Q: The target is a bacterial thioesterase family protein, and the binder is a 94-residue minibinder.

Target sequence: MNFETVNLTIQVRPNDLDSSGHVNNATVVEYLDAGRWSWLKHHNLARGQRIIPVVARLEINYRHEILLGEVKVITKVEEAEKPRYYQVVFQQSVEIFKDGAATIASEARVKVGFIDSKERTIRTLQDFIDDIKTGSELISLTSLHSQ

Starting binder sequence: MTVKDVIDKLSKKFPDYEITYEIDPERAKELLIAAVDLYLVDKKTGEELTVETVFVDFKSEEDIANGTLSTEARAEEAYNTIEEGIYDVVARHR

Backbone model:
Amino acid sequence: MNFETVNLTIQVRPNDLDSSGHVNNATVVEYLDAGRWSWLKHHNLARGQRIIPVVARLEINYRHEILLGEVKVITKVEEAEKPRYYQVVFQQSVEIFKDGAATIASEARVKVGFIDSKERTIRTLQDFIDDIKTGSELISLTSLHSQ
Amino acid sequence: MTVKDVIDKLSKKFPDYEITYEIDPERAKELLIAAVDLYLVDKKTGEELTVETVFVDFKSEEDIANGTLSTEARAEEAYNTIEEGIYDVVARHR
């Protein structure tokens, strides 16, 4: 499967800032989450579903302080030497404009697994994709049964 | 079969690394899924590699506590997802 890099622009709000006037570390994690959600929507993987993506591990480097203004969350899938079946690894960054130049304020690697909350089991990435397709089929079946 | 048995098999497949693990039963226990943390040490250098985390599902809370993989299908699934995690760590180390 081939996935595109997805960018999300976020306006930093005063509520995002800590007492020092900078975006706190927990809020940066929320920006990363919004970026992955935007990535899911871009690839038509964000519809109602029973298999859910769950973060297994987050590794983040905080390089620069983030102030009021605009940030760009850049999200892409990390390529693997061997095919991944159970996990997706996202490479994400939060880009700011500092002194007229784009600067990476934070970087992250995010390992995501897939869980079927109803069947209580792990699933593959392909199972997650298929679940979204089944959601469309379920809508069709629901329409048939209501007749 | 147990998660320990799976790790023992995979240790033979990855002979350059010492592999230990820890099962966290609380990660998603209402779903009978546990986080398994993988710890790799490069035997030649003594370097501790980045911790890796994968999910493994179980039949019961008792099975989580004991690391019991109650069916051949569960054991195969655990082997595959743990192996995938090990490859990710090894690939980044090389």

How does the starting design sit on the target?

A: Nothing here is measured in a lab: the structures and the effect of each change are all computed predictions. The binder's third strand lies against the target's sheet, with binder Phe55 on target Val54, Ala56, Gly113 and Ile115, and binder Glu52 paired with target Lys111. Nearby, binder Ile33 meets target Ile115, Thr121 and Ile122.

The binder's third helix covers target Tyr86 and Ile122. Its Glu84 hydrogen-bonds to the backbone of the target's Tyr85 to Gln87 loop, and its Asp88 forms salt bridges with target Arg84 and Lys111.

Q: Call the best design so far the parent, and compare each mutant with it. What does E52D do?

A: Predicted binding is improved. In the binder's third strand, Asp52 keeps the salt bridge that glutamate makes with target Lys111 and adds one with target Arg109. The shorter side chain probably holds the same charge in a better place between these basic residues. Binder Asp57 also gains a hydrogen bond to the backbone of target Ile122. This mutant becomes the parent.

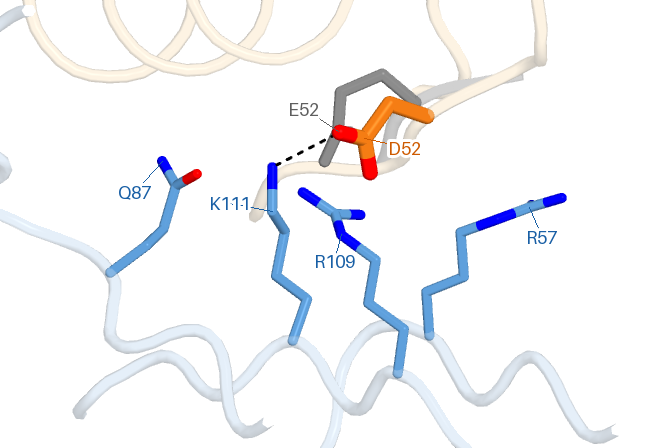
E52D, with the old side chain in gray, the new one in orange, and target Arg57, Gln87, Arg109 and Lys111 in blue. Here and below, any dashes link polar atoms that lie close in one sampled model; a bond that most other predictions lack is treated as absent in the text.

Q: What about R27I/R92D?

A: It ranks far worse, and the parent stays. In the parent, the binder's loop residue Arg27 only grazes target Ala56, while its helix residue Arg92 pairs with target Glu59 and lies against target Arg109. The mutant cannot be placed reliably on the target, so its contacts are unknown. An aspartate might repel Glu59, but the effects of the two changes cannot be separated.

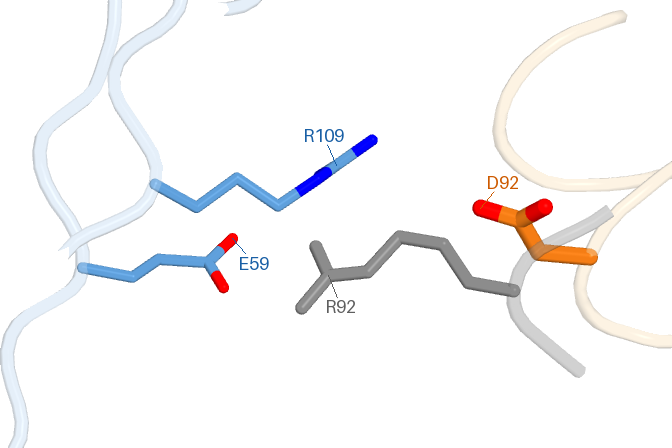
R92D beside target Glu59 and Arg109.

Q: How does E77R fare?

A: Predicted affinity rises sharply, and the change is carried forward. In the binder's third helix, Glu77 hydrogen-bonds to target Thr121 and touches target Ile122. Arg77 rests against both and also reaches target Tyr86, so its long side chain may cover this patch more fully. The gain comes even though binder Phe55 loses contact with target Gly113 and binder Asp57 loses its hydrogen bond to Thr121.

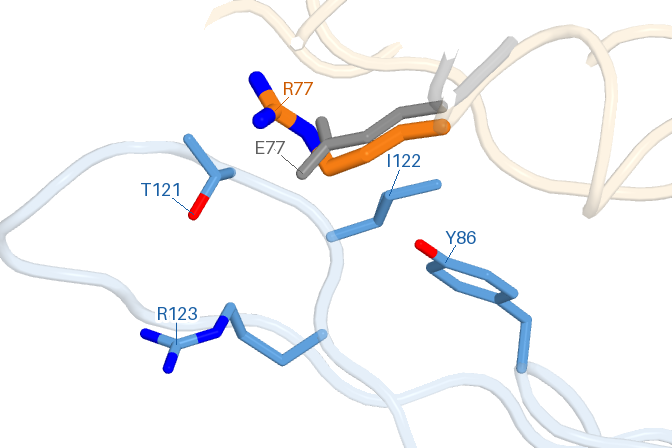
E77R with target Tyr86, Thr121, Ile122 and Arg123.

Q: And A28L/V51E?

A: Computed binding goes up, so both changes join the parent. Both sit in binder loops. Ala28 has no lasting contact, whereas Leu28 reaches the hydrophobic target residues Val54 and Ile115. Binder Val51 touches target Arg57 and makes a backbone hydrogen bond to it; Glu51 stays against that arginine and forms a salt bridge instead. Either the extra nonpolar contact or the charge pairing could be responsible. Some contacts disappear, including the salt bridge from binder Asp52 to target Arg109.

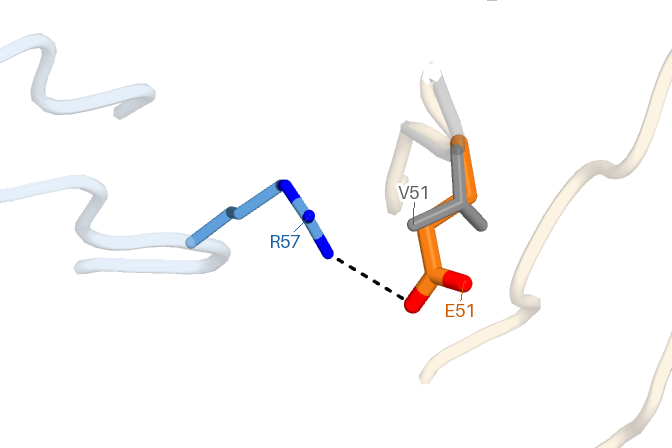
V51E next to target Arg57.

Q: What happens with R74K?

A: Predicted binding is essentially unchanged. Arg74, in the binder's third helix, only brushes target Arg120, and lysine makes no consistent contact. Swapping one positive residue for another at the fringe seems to matter little, and the parent keeps arginine.

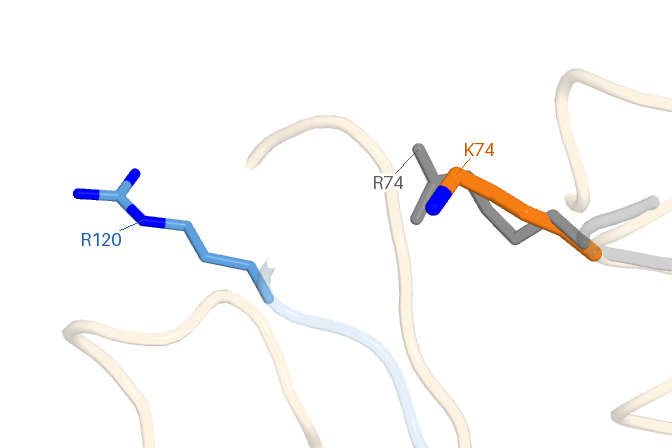
R74K with target Arg120.

Q: What does E30Q do?

A: The mutant ranks about level with the parent and is not kept. This binder loop position just skims target Arg120 as either glutamate or glutamine, which suggests that its charge contributes little.

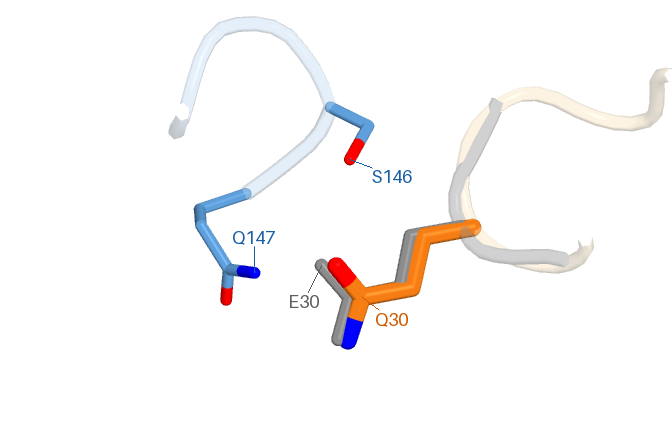
E30Q shown with target Ser146 and Gln147.

Q: How about Y87W?

A: Computed binding holds steady, so tyrosine stays. In the binder's third helix, either ring lies against target Lys82. The larger tryptophan finds no additional partner, which may be why it adds nothing.

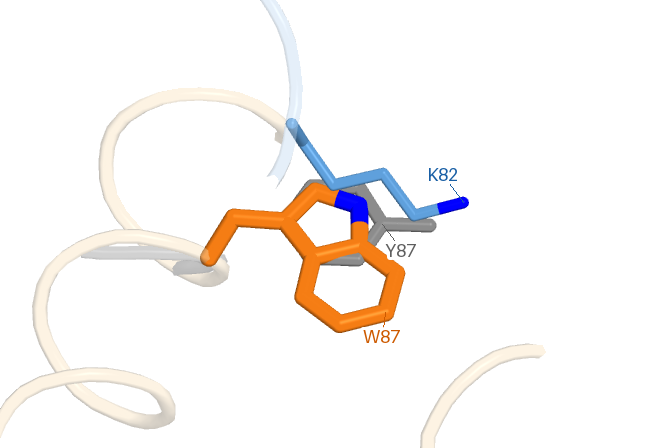
Y87W beside target Lys82.

Q: What is the effect of D52A?

A: It is predicted to weaken binding and is dropped. Alanine cannot form the salt bridge that binder Asp52 makes with target Lys111, and it hardly reaches that lysine. Binder Thr81 and Glu84 also lose hydrogen bonds to target Gln87. Binder Asp88 picks up a salt bridge with target Arg109, apparently without making up the difference.

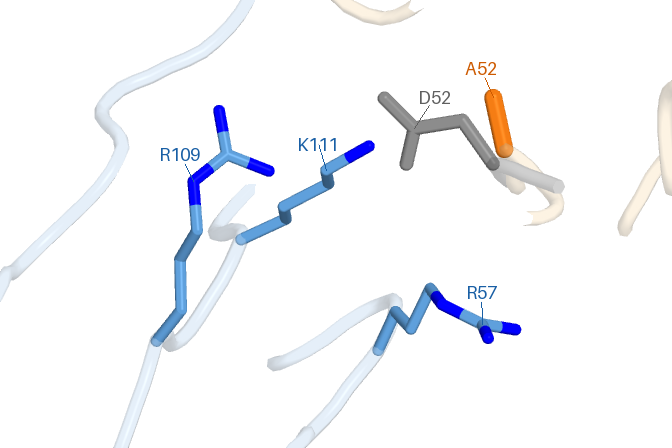
D52A with target Arg57, Arg109 and Lys111.

Q: Where does R27Q rank?

A: About the same as the parent, which is retained. Binder Arg27 hydrogen-bonds to the backbone of target Val55 and Ala56 in this parent, and glutamine keeps the bond to Val55. A neutral hydrogen-bonding side chain therefore seems sufficient at this edge of the target's sheet.

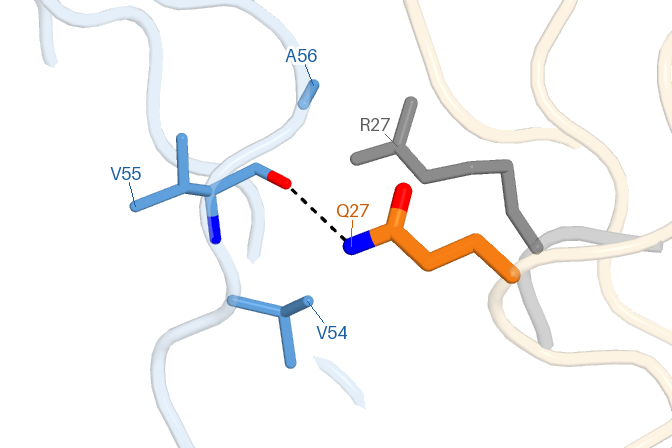
R27Q alongside target Val54, Val55 and Ala56.

Q: What comes of I33M?

A: Predicted affinity falls, and the parent keeps isoleucine. In the binder's second strand, Ile33 touches target Ile115, while methionine also reaches target Arg120, Thr121 and Ile122. However, binder Leu28 loses its contacts with target Val54 and Ile115. The longer, more flexible side chain may disturb its neighbor's fit, so touching more of the target need not make a better interface.

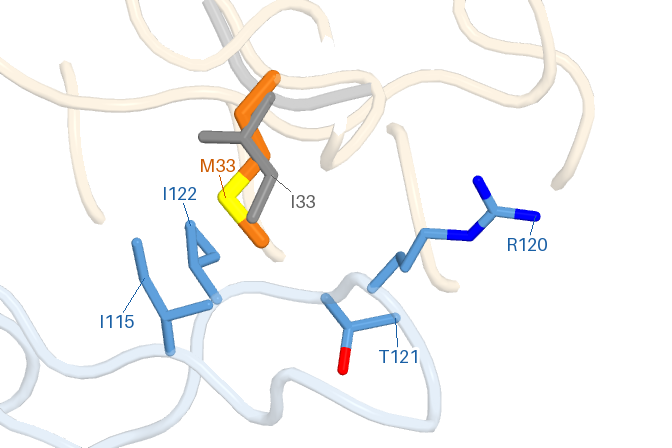
I33M among target Ile115, Arg120, Thr121 and Ile122.

Q: And D52F?

A: Predicted binding is reduced, so the parent stands. Binder Phe52 makes only glancing contact with target Lys111, and the aspartate's salt bridge is gone. Hydrogen bonds from binder Thr81 and Glu84 to target Gln87 are lost as well. An aromatic ring appears to be no substitute for a negative charge here.

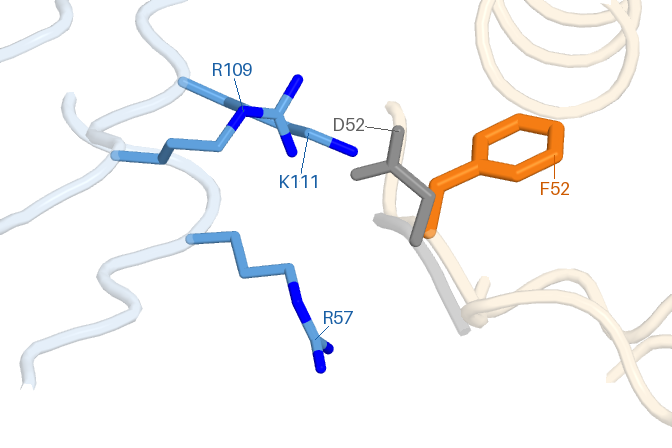
D52F near target Arg57, Arg109 and Lys111.

Q: How does D52S compare?

A: It ranks worse and is set aside. Binder Ser52 still hydrogen-bonds to target Lys111, but a neutral hydroxyl replaces the aspartate's charged group. This suggests that polarity alone is not enough for this basic patch.

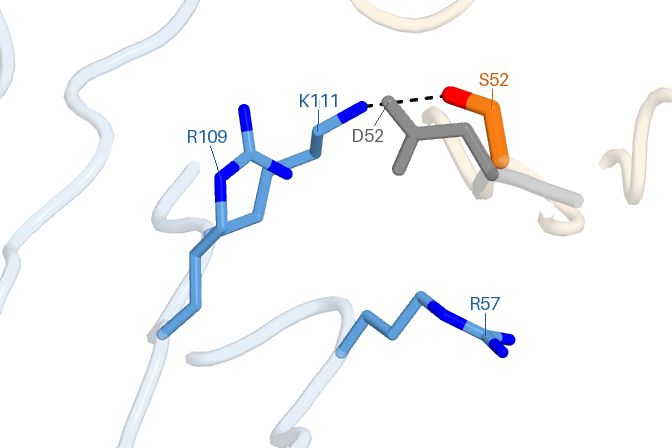
D52S with target Arg57, Arg109 and Lys111.

Q: What about F55N/R92H?

A: Computed binding goes down steeply, and neither change is kept. Phe55, in the binder's third strand, covers target Val54, Val55, Ala56 and Ile115, a nonpolar surface that the smaller, polar asparagine scarcely contacts. In the binder's helix, His92 gives up arginine's salt bridge with target Glu59 and hydrogen-bonds to target Glu78 instead. Both losses are plausible causes, and their shares are unknown.

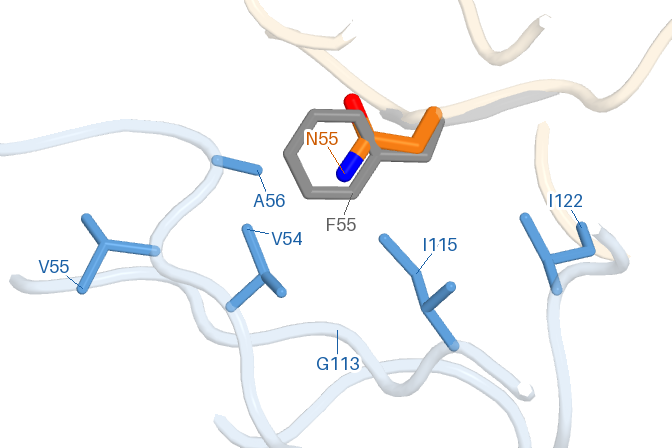
F55N with target Val54, Ala56, Gly113, Ile115 and Ile122 among the residues drawn.

Q: What happens with D52P?

A: Predicted affinity falls a long way, leaving the parent in place. Binder Pro52 loses the salt bridge to target Lys111 and is almost out of contact with it. Next door, binder Glu51 loses its pairing with target Arg57. Proline restricts the backbone and lacks an amide hydrogen, so it may distort the strand as well as remove the charge.

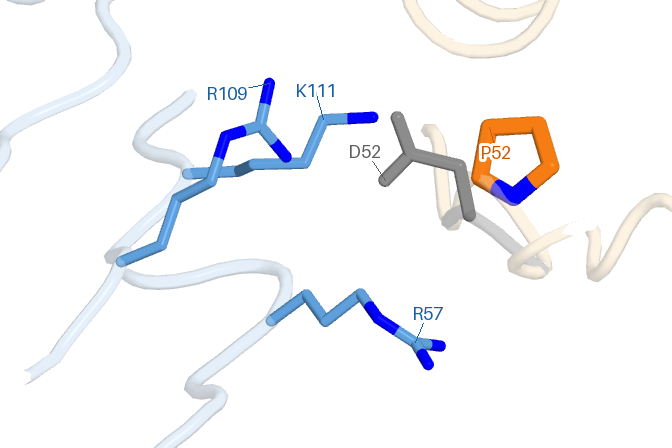
D52P beside target Arg57, Arg109 and Lys111.

Q: And with D52I?

A: This mutant ranks far worse and is discarded. Unlike aspartate, binder Ile52 has no stable contact with target Lys111 or any other target residue. Binder Arg92 also loses its salt bridge with target Glu59 and sits near the similarly charged Lys111. Replacing the acid with a branched hydrocarbon seems to upset the surrounding network of charges.

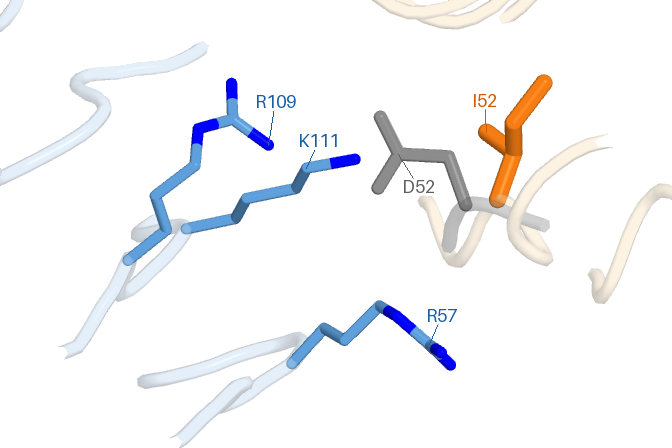
D52I shown with target Arg57, Arg109 and Lys111.

Q: What does E51D do?

A: There is no clear shift in predicted binding, so the parent keeps glutamate. In this binder loop, Asp51 preserves the salt bridge with target Arg57 and makes a backbone hydrogen bond to it. Either acid appears to serve. Binder Asp52 also regains its salt bridge with target Arg109, so that contact does not guarantee a better ranking.

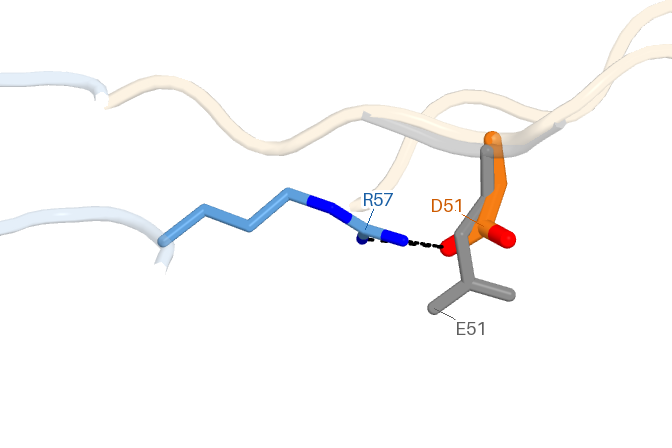
E51D next to target Arg57.

Q: How does R27F/D52Y fare?

A: Predicted binding is greatly reduced, and the parent stays. Binder Phe27 cannot make arginine's hydrogen bonds to the backbone of target Val55 and Ala56, and finds no lasting contact. Binder Tyr52 leans on target Arg57 and makes a backbone hydrogen bond with target Lys111, but the salt bridge to that lysine is lost, as is the one from binder Glu51 to Arg57. The result fits the other uncharged replacements of Asp52, although R27F may also contribute.

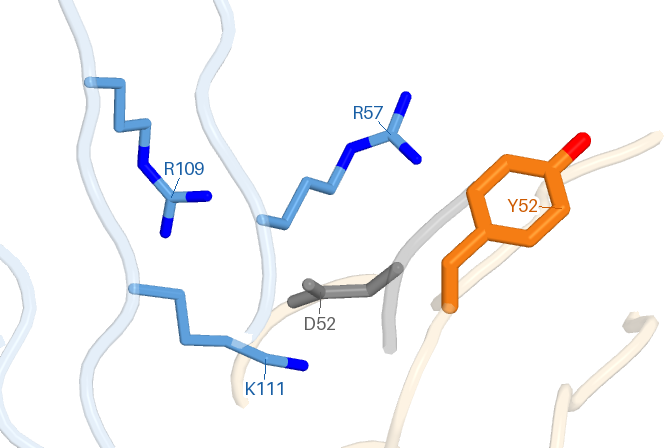
D52Y with target Arg57, Arg109 and Lys111.

Q: Which design ranks best overall?

A: The one carrying A28L/V51E/E52D/E77R. It ranks far better than the start, and its interface is predicted with confidence.

Its sequence: MTVKDVIDKLSKKFPDYEITYEIDPERLKELLIAAVDLYLVDKKTGEELTEDTVFVDFKSEEDIANGTLSTEARAERAYNTIEEGIYDVVARHR

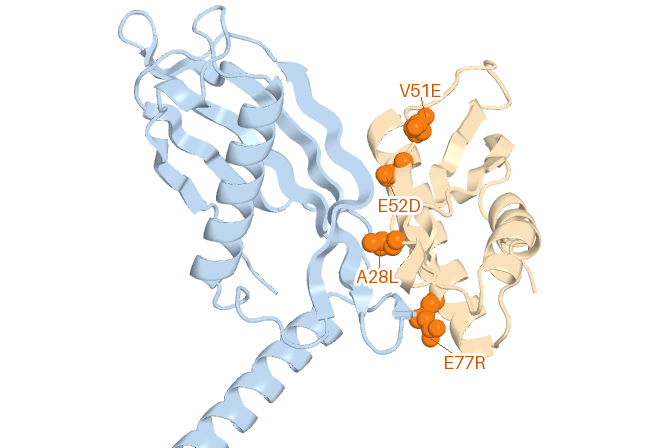
The whole final complex, with the target in pale blue, the binder in pale orange, and the side chains that differ from the start as orange spheres.

Q: So what does this target want from a binder?

A: The predictions favor acids facing the basic residues on the target's sheet. The clearest case is binder position 52, opposite target Lys111, where aspartate outranks glutamate and every uncharged replacement tried. At binder position 51, either acid pairs with target Arg57. At binder position 77, arginine is strongly favored over glutamate and lies across target Tyr86, Thr121 and Ile122.

The favored design also covers the nonpolar patch around target Val54 and Ile115 with binder Leu28, Ile33 and Phe55, and pairs binder Arg92 with target Glu59. The evidence for Leu28, Phe55, Arg92 and an acid over valine at position 51 comes only from paired changes. Binder Glu84 and Asp88 supply hydrogen bonds and salt bridges around the target's Arg84 to Gln87 loop, though no mutant tests them.

The predictions argue against removing the charge at binder position 52, especially with proline or isoleucine, and against methionine at position 33. Less certainly, they disfavor a hydrophobic residue at binder position 27, a small polar one at 55, and replacing Arg92. Conservative changes at binder positions 30, 74 and 87 leave predicted binding about where it is.